# Side-chain swaps in a minibinder against a Brevibacillus DUF1934 protein

The target is a DUF1934 domain-containing protein from Brevibacillus, and the sequence used may be a single domain of it. The binding site spans several β-strands and their loops, with hydrophobic side chains alongside polar and charged ones.

Target sequence: MQNVTIQLVITHTADRQTERTELRYPGRAANRENGWYFSYTEQVEGIGEVGTILKIALSEVTLLRQGKLQMKQVFAKGKSSECHYVSPHGRFRMETYTRMLRIEREEERPAAIRTQYQLWLDGQYLGEYELDVRIDWE

Starting sequence of the 64-residue minibinder: MKKGYKLVYQRPIAALYGVPFPALFAFIDKVRKALGSKDVEFRYKPIYSKEQKRLYFLVSVFRR

Predicted complex (target, then binder):
């Protein structure tokens, strides 16, 4: 396993306005048969520390959160993915529709991801989102 | 809206960080505990606050 820095930029567009959030985490990377796995710990206000795995496969990206907050969010171009968000505040049904997913690789290792998607909560549209991830290989 | 539900409460909730939406889900949990989870429904509308320069979910609470 190898140390990395994971930089995330989340963009939410709704009501003709855009909000941007930047996050940076130390993490570890492992190559597996099905792709690269990146692990890091998120700080979630009101919940605390949440263990997170970012899996980058050939044409699919998965965000898996574990612990006090559990969910599995899958990004694959043109696909709708349903997940259940499980937390101390209850269980919520969410849906991700992926409009675009681009995975950039350098020397056969993931370097960056950009995905544009829609989020839905209990069948209700929440807006347009973009997730940009950059992997800084140390 | 489902038949028999009426709007009883509406407020903005900060839309911070997108998923995981901690403020939104904490509010929903509080309402479900107070009013009965089988007797409430929610509507969410993203709105922009120029005063705070950020997005909010305008949460509408309906009760039967």
């Amino acid at each position: 396993m190898q140390n990395v820095t994971i930089q995330l930029v989340i963009t939410h567009t709704a009501d003709r306005q855009t909000e941007r959030t930047e996050l940076r985490y130390p993490g570890r990377a492992a190559n597996r048969e099905n792709g690269w796995y990146f692990s890091y710990t998120e700080q979630v206000e009101g919940i605390g520390e949440v263990g997170t795995i970012l899996k980058i496969a050939l044409s699919e990206v998965t965000l898996l959160r574990q612990g006090k907050l559990q969910m599995k969010q899958v990004f694959a171009k043109g696909k709708s993915s349903e997940c259940h968000y499980v937390s101390p505040h209850g269980r919520f049904r969410m849906e991700t529709y992926t409009r675009m997913l681009r995975i950039e690789r350098e020397e056969e290792r993931p370097a960056a991801i950009r995905t544009q998607y829609q989020l839905w909560l209990d069948g209700q549209y929440l807006g347009e989102y973009e997730l940009d991830v950059r992997i800084d290989w140390e | 809206m489902k038949k028999g539900y009426k709007l009883v409460y509406q407020r903005p909730i900060a839309a911070l960080y997108g998923v995981p939406f901690p403020a939104l889900f904490a509010f929903i949990d509080k309402v479900r505990k107070a009013l009965g989870s089988k007797d409430v429904e929610f509507r969410y509308k993203p709105i922009y606050s120029k005063e705070q320069k950020r997005l909010y979910f305008l949460v509408s609470v309906f009760r039967r």

At the start, helix 1 of the binder lies against target residues including Tyr85, His89, Phe92, Leu119 and Leu126. Binder strands 2 and 3 form backbone hydrogen bonds with target Asp15, Glu19 and Gln124. All structures and binding effects described here, however plausible, are computed predictions and have not been measured. Each variant is built on the best design so far and compared with it.

## F21D and R54Y

On this prediction, F21D with R54Y would make binding much weaker. In helix 1, Phe21 rests against target Met94, Leu119 and Leu126, whereas Asp21 finds no stable partner. Tyr54, in strand 3, gains a backbone hydrogen bond to target Glu19, and the binder shifts position. Placing a charge at a hydrophobic patch is the likelier cause, although the swaps are not separated. The starting design is retained.

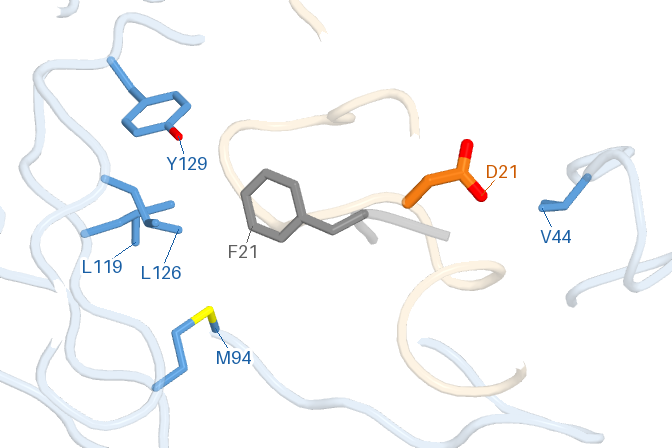
The F21D swap near target Met94, Leu119 and Leu126, with the old side chain in gray, the new one in orange and target residues in blue. Dashes in these pictures mark polar contacts in a single prediction; the text goes by what most predictions agree on, which may be fewer bonds.

## D29E

The D29E variant shows improved predicted binding to the target. Asp29, in helix 1, already touches target His89, and Glu29 keeps that contact while adding a hydrogen bond. The extra methylene probably brings the carboxylate within reach of the histidine ring. Elsewhere, binder Leu16 gains contacts while its loop neighbours Tyr17 and Val19 lose some. D29E is carried forward.

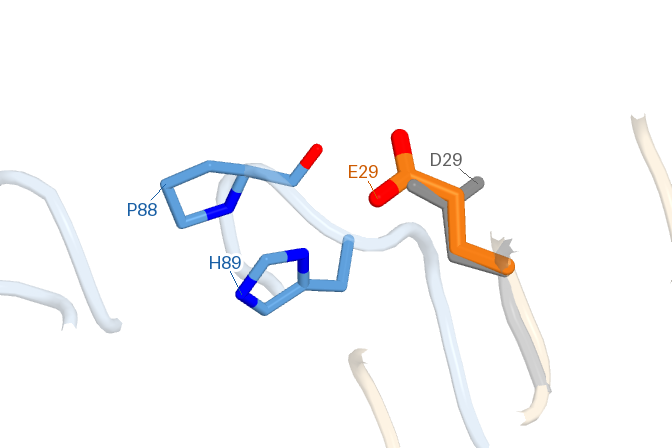
The D29E swap beside target Pro88 and His89.

## F25L and I28R

Under F25L and I28R, both in helix 1, the interface is expected to become stronger. Leu25 keeps the phenylalanine's contacts with target Tyr85 and Phe92, gives up Leu121, and meets the loop at His89, Gly90 and Arg91. Where Ile28 touches target Phe92, Arg28 instead hydrogen-bonds to the Arg91 backbone and forms a salt bridge with Asp122. A closer fit to the loop and the new polar bonds may both contribute. Both swaps join D29E in the best design so far.

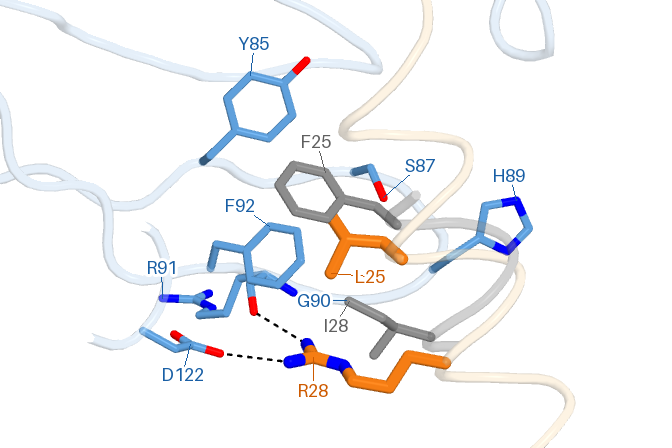
The F25L and I28R swaps with target Tyr85, His89, Arg91, Phe92 and Asp122.

## E41P and L55F

Should E41P and L55F be adopted, the target is predicted to be held far more weakly. Binder position 41 has no lasting target contact with either side chain, but proline lacks a backbone NH and may disturb strand 2. In strand 3, Phe55 keeps the leucine's contacts with target His12 and Glu19 and extends to Ala14, Gln17 and Thr18. The broader contact does not explain the loss, and neither swap is kept.

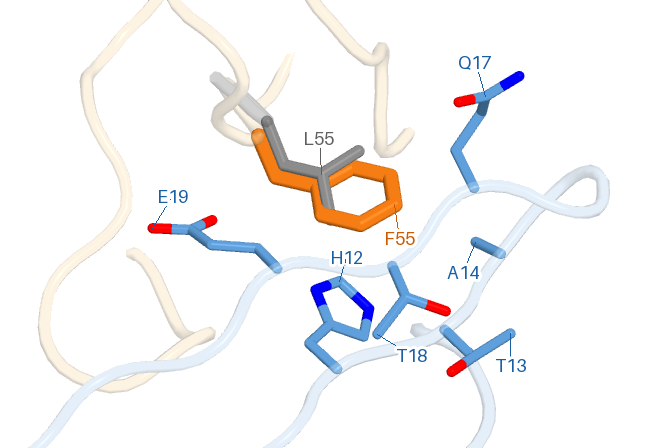
The L55F swap of this pair, with target His12, Ala14, Gln17 and Glu19.

## L55F

The L55F substitution alone reduces predicted affinity for the target. The ring again spreads over target Ala14, Gln17 and Thr18, while binder Tyr48 loses its backbone hydrogen bond to target Asp15. The bulkier side chain may hinder the seating of the binder's strands. The loss is smaller than with E41P present, which suggests that the proline has a cost of its own. Leu55 stays.

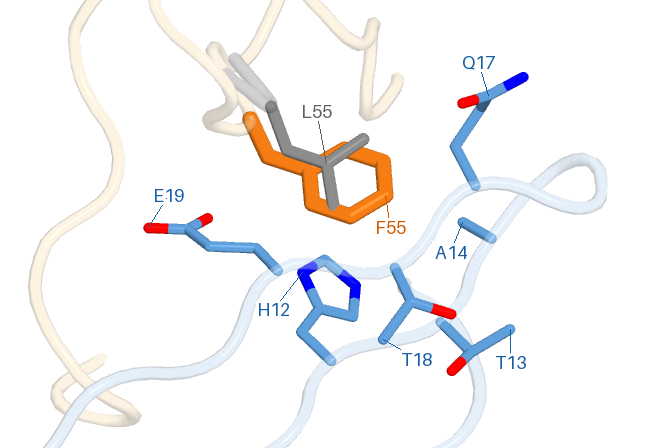
The single L55F swap, with target His12, Ala14, Gln17, Thr18 and Glu19.

## F57Y

As modelled, F57Y would make binding weaker. Like Phe57, the tyrosine in strand 3 sits against target His12 and Leu126, and it adds hydrogen bonds to His12 and Tyr129. These bonds may not repay the cost of stripping water from the new hydroxyl. Phe57 is retained.

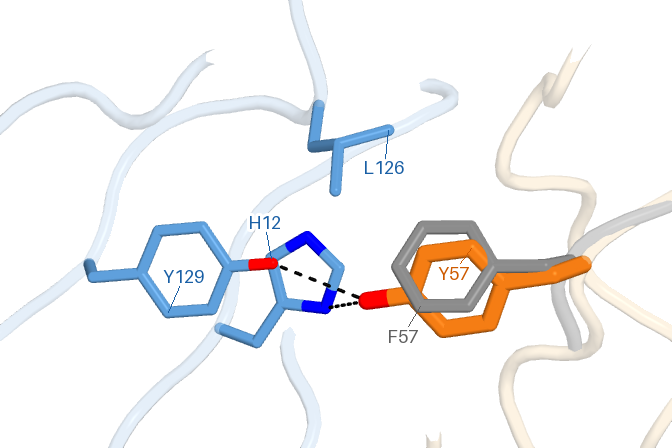
The F57Y swap among target His12, Leu126 and Tyr129.

## L16I, F42Y and I47R

The variant with L16I, F42Y and I47R shows reduced computed binding. In the binder loop, Leu16 grazes target Glu19 and Thr21, whereas Ile16 lies against Glu45. The strand 2 contacts change little: position 42 keeps its backbone bond to target Gln124, and position 47 still only brushes Asp15. Binder Phe21 loses target Leu119 and Leu126 while gaining Phe92, which may matter, but no single swap can be blamed. None is kept.

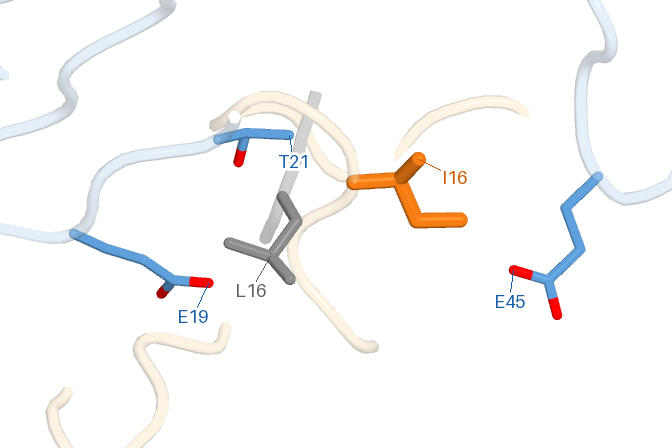
The L16I swap with target Glu19, Thr21 and Glu45.

## P22V

Under P22V, the modelled interface becomes neither clearly stronger nor weaker. Near the start of helix 1, proline and valine both contact target Ile47, Leu69 and Tyr85, so either small nonpolar side chain appears to suit this spot. The best design so far keeps Pro22.

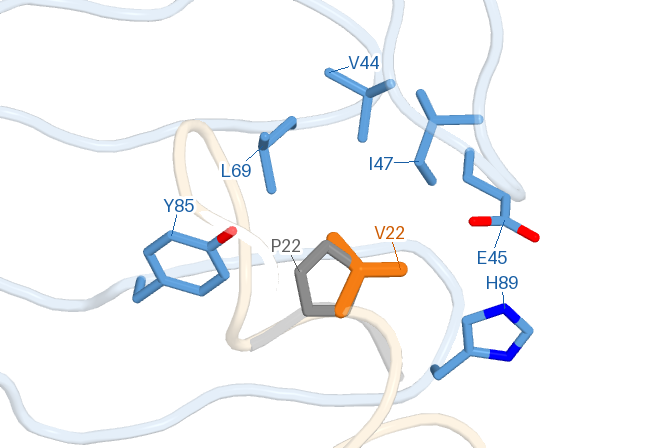
The P22V swap near target Ile47, Leu69 and Tyr85.

## L16T, L24Y and R54L

Should L16T, L24Y and R54L be adopted, the expected hold on the target is far weaker. Beforehand, Leu24 in helix 1 leans on target Phe92, while loop residue Leu16 and strand 3 residue Arg54 make only light contact around target Glu19. The variant cannot be placed reliably on the target, so there are no new contacts to show which swap is responsible. All three are discarded.

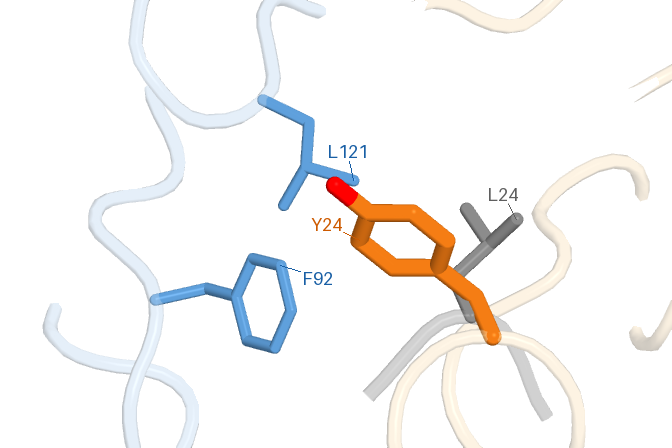
The L24Y swap with target Phe92 and Leu121.

## L55A

The L55A substitution greatly reduces predicted affinity. Ala55 preserves strand 3's contact and backbone hydrogen bond with target Glu19 but no longer reaches His12. Since phenylalanine also does worse here, the position seems to favor a hydrophobic side chain of intermediate size. Leu55 remains.

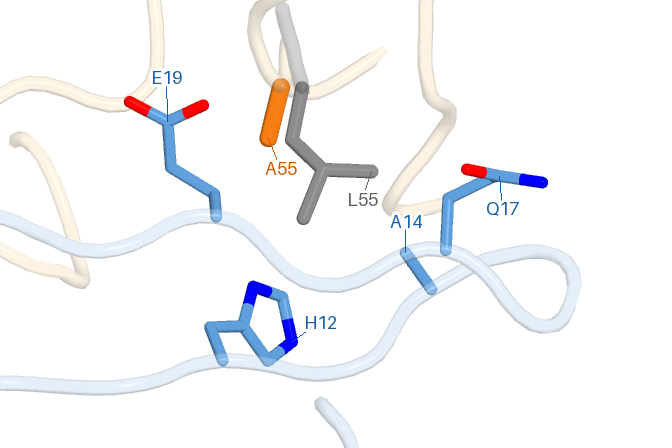
The L55A swap with target His12, Ala14, Gln17 and Glu19.

## F57S

On this prediction, F57S would make binding much weaker. Phe57 spans target His12 and Leu126, whereas the small, polar serine makes no consistent contact. Together with the tyrosine result, this suggests that the site rewards a large side chain without a polar tip. The swap is dropped.

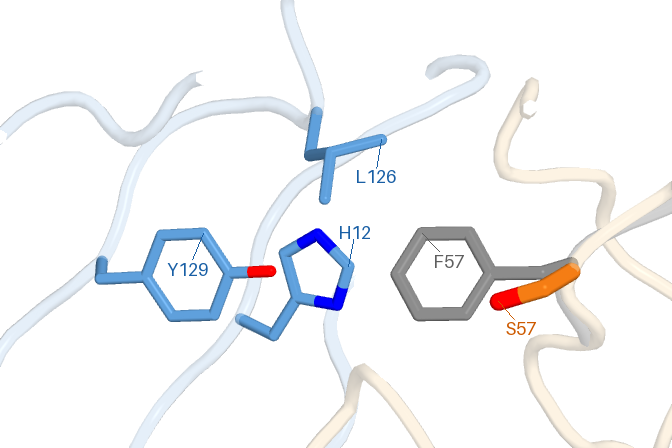
The F57S swap with target His12, Leu126 and Tyr129.

## Y17L, L24E and R54K

The variant with Y17L, L24E and R54K shows sharply reduced predicted binding. Binder loop residue Tyr17 normally contacts target Ile10, Thr21 and Leu23 and hydrogen-bonds to Arg65. Binder Leu24 meets target Phe92, and binder Arg54 skims target Glu19. After the swaps, no dependable bound arrangement emerges. Losing the tyrosine or placing a charge beside Phe92 could each be costly, but their effects cannot be separated. None of the swaps is retained.

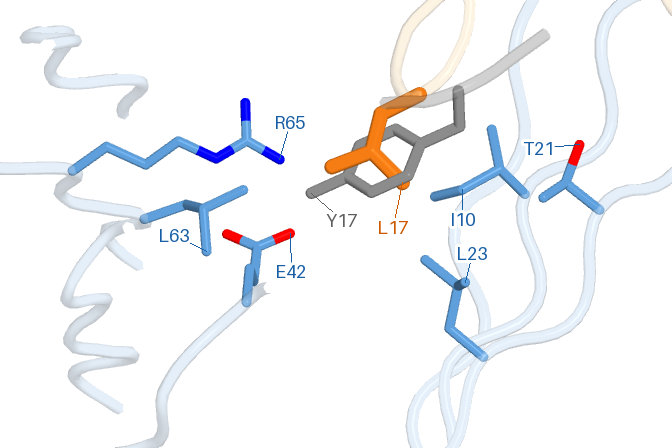
The Y17L swap with target Ile10, Thr21, Leu23 and Arg65.

## E29P

Under E29P, the interface is expected to become far weaker. The hydrogen bond from Glu29 to target His89 disappears, and Pro29 hardly reaches that residue. Proline probably also strains helix 1, because it cannot donate a helical backbone hydrogen bond. Glu29 stays.

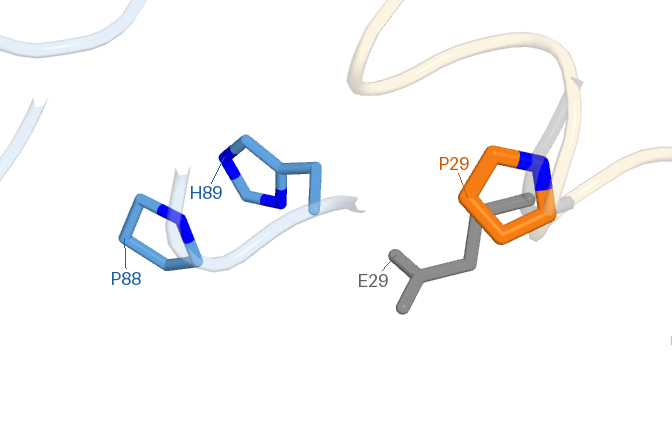
The E29P swap beside target Pro88 and His89.

## V19T

Should V19T be adopted, the target is predicted to be held about equally tightly. In the binder loop, Val19 only grazes target Glu45, and the similarly shaped Thr19 only grazes Tyr85, so little seems to be at stake. Binder Tyr17 loses its hydrogen bond to target Arg65 without evident cost, so the same loss is unlikely to explain the weaker variants that share it. The best design so far is unchanged.

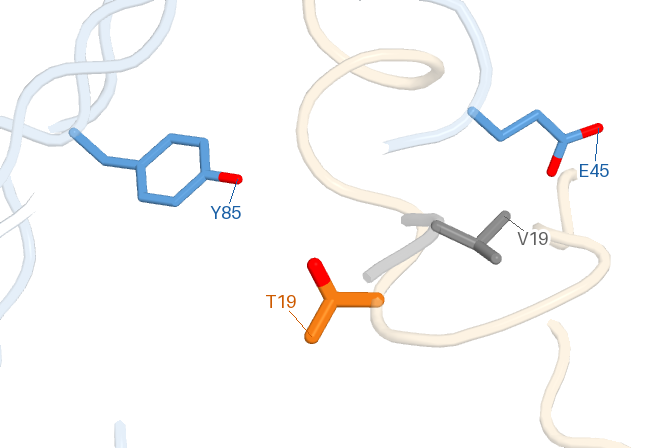
The V19T swap with target Glu45 and Tyr85.

## L25N

The L25N substitution greatly reduces computed affinity. Leu25, in helix 1, nestles against target Tyr85 and the stretch from His89 to Phe92, but with Asn25 the binder has no well-defined position on the target. The two side chains are similar in size, so the likely problem is a polar amide facing aromatic rings. Leu25 is kept.

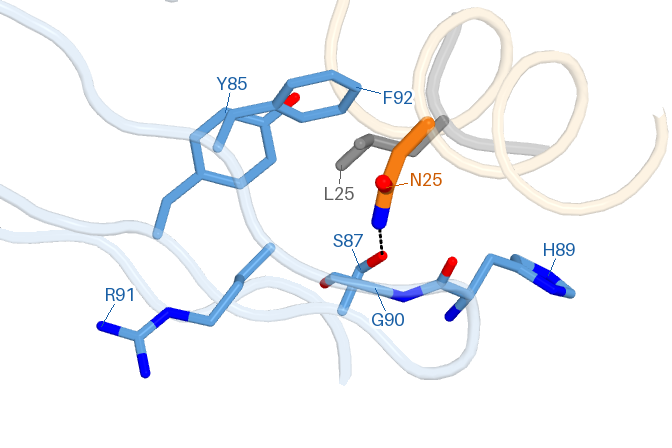
The L25N swap with target Tyr85, His89, Gly90, Arg91 and Phe92.

## P46D

As modelled, P46D would make binding much weaker. Pro46, in strand 2, contacts target Ala14 and Leu126. Asp46 keeps Ala14 and gains a hydrogen bond to His12, but loses Leu126. The new bond probably cannot offset the lost nonpolar contact and the cost of partly burying a charge. The swap is dropped.

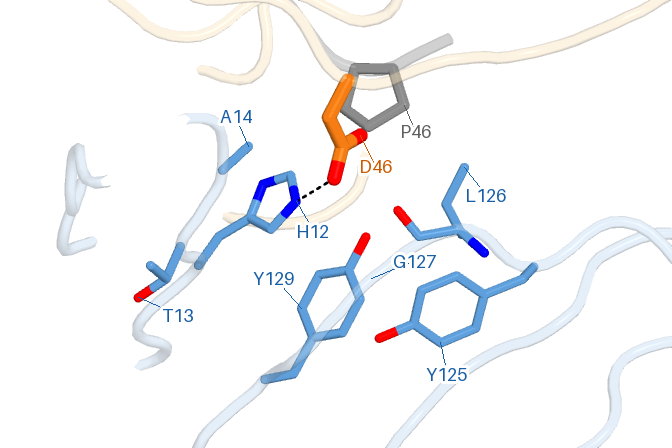
The P46D swap with target His12, Ala14 and Leu126.

## A15E and F42R

The variant with A15E and F42R shows far poorer predicted binding. Binder loop residue Ala15 has only marginal contact with target His12, and Phe42 in strand 2 bonds to target Gln124 through its backbone. The variant yields no trustworthy complex, and these earlier contacts do not explain why. Neither swap is carried forward.

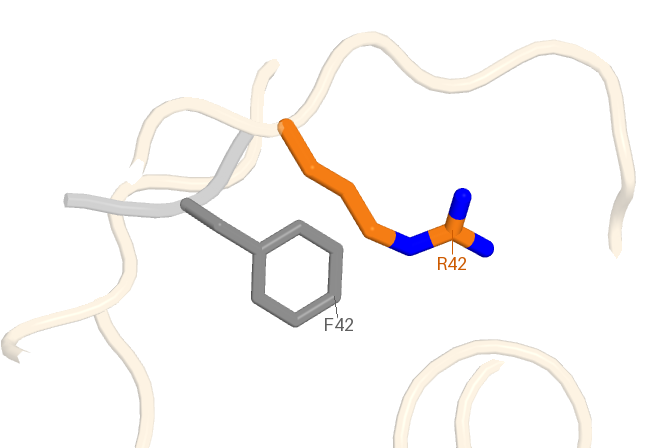
The F42R swap, with no target residue close enough to be drawn.

## V19K, P22V and Y48F

Under V19K, P22V and Y48F, the modelled interface becomes stronger. Whereas Val19 scarcely engages the target, Lys19 reaches from the binder loop to form a salt bridge with target Glu42 and lie along Val44, though it also approaches the like-charged Arg65. Val22 keeps the proline's contacts, and Phe48 in strand 2 keeps the tyrosine's contacts with target Asp15 and Gln17. Binder Leu16 also gains target Ile10, His12 and Arg20.

P22V is about neutral alone and Y48F changes no contact at its own position, so the lysine is a plausible source of the gain, but no variant isolates it. All three swaps are carried forward.

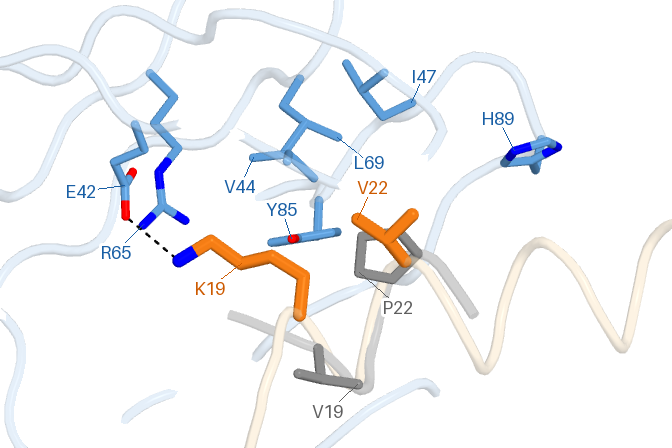
The V19K and P22V swaps with target Glu42, Val44, Ile47, Arg65, Leu69 and Tyr85.

## E29N and P46L

Should E29N and P46L be adopted, the target is expected to be held much more weakly. In helix 1, the shorter, neutral Asn29 loses the hydrogen bond to target His89 and most of the contact. In strand 2, Leu46 keeps target Ala14 but trades Leu126 for His12. Binder Leu16 also loses contacts. The changes at the swapped positions resemble those seen with E29P and P46D, so both may contribute. Neither is kept.

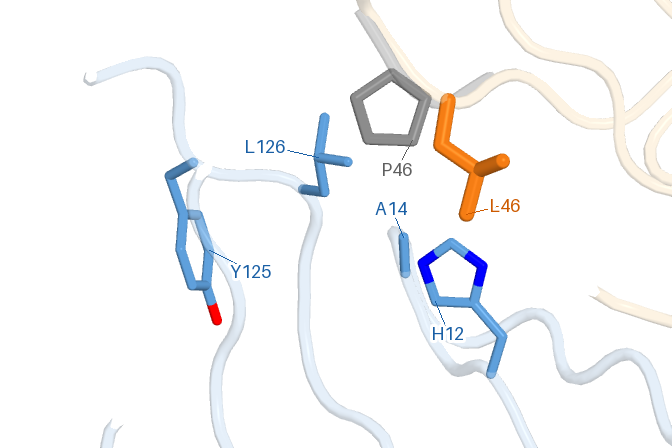
The P46L swap with target His12, Ala14, Tyr125 and Leu126.

## The best design: V19K, P22V, F25L, I28R, D29E and Y48F

The best design overall carries these six swaps. It is predicted to bind far better than the starting design, and its interface is modelled with confidence.

Final sequence: MKKGYKLVYQRPIAALYGKPFVALLAFREKVRKALGSKDVEFRYKPIFSKEQKRLYFLVSVFRR

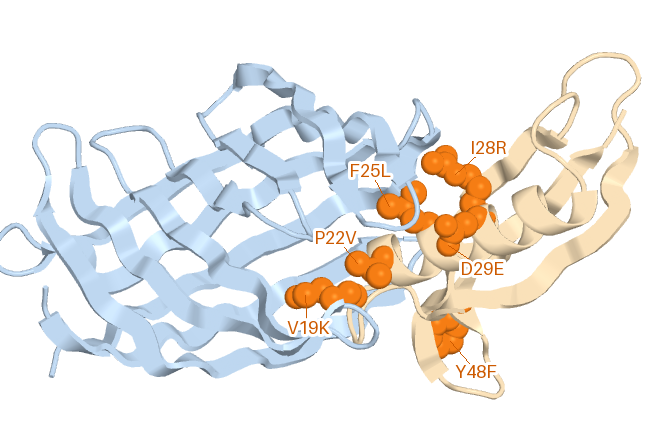
The whole final complex, with the target in pale blue, the binder in pale orange and the side chains that differ from the start as orange spheres.

## What this target wants from a binder

The predictions favor a hydrophobic face on binder helix 1. Phe21 covers target Leu119, Leu121 and Leu126, a small nonpolar residue at position 22 meets target Ile47 and Leu69, and Leu24 and Leu25 lie against target Phe92. Around this face, they favor long charged side chains that reach a partner: binder Glu29 to target His89, Arg28 to target Asp122, and Lys19 to target Glu42. Of these three, only Glu29 is supported by a swap made alone.

Along the binder's strands, the favored design keeps backbone hydrogen bonds from positions 42, 48 and 55 to target Gln124, Asp15 and Glu19, respectively. Binder Pro46, Leu55 and Phe57 supply nonpolar side chains that appear well sized for the surface around target His12, Ala14 and Leu126.

The predictions disfavor polar replacements at binder positions 25, 46 and 57, and probably at 21 and 24, where the evidence comes from combined swaps. They also disfavor proline at 29 and probably at 41, and either alanine or phenylalanine at 55. An added hydrogen bond or a wider contact does not by itself improve predicted binding, particularly where it replaces a nonpolar side chain that already fits.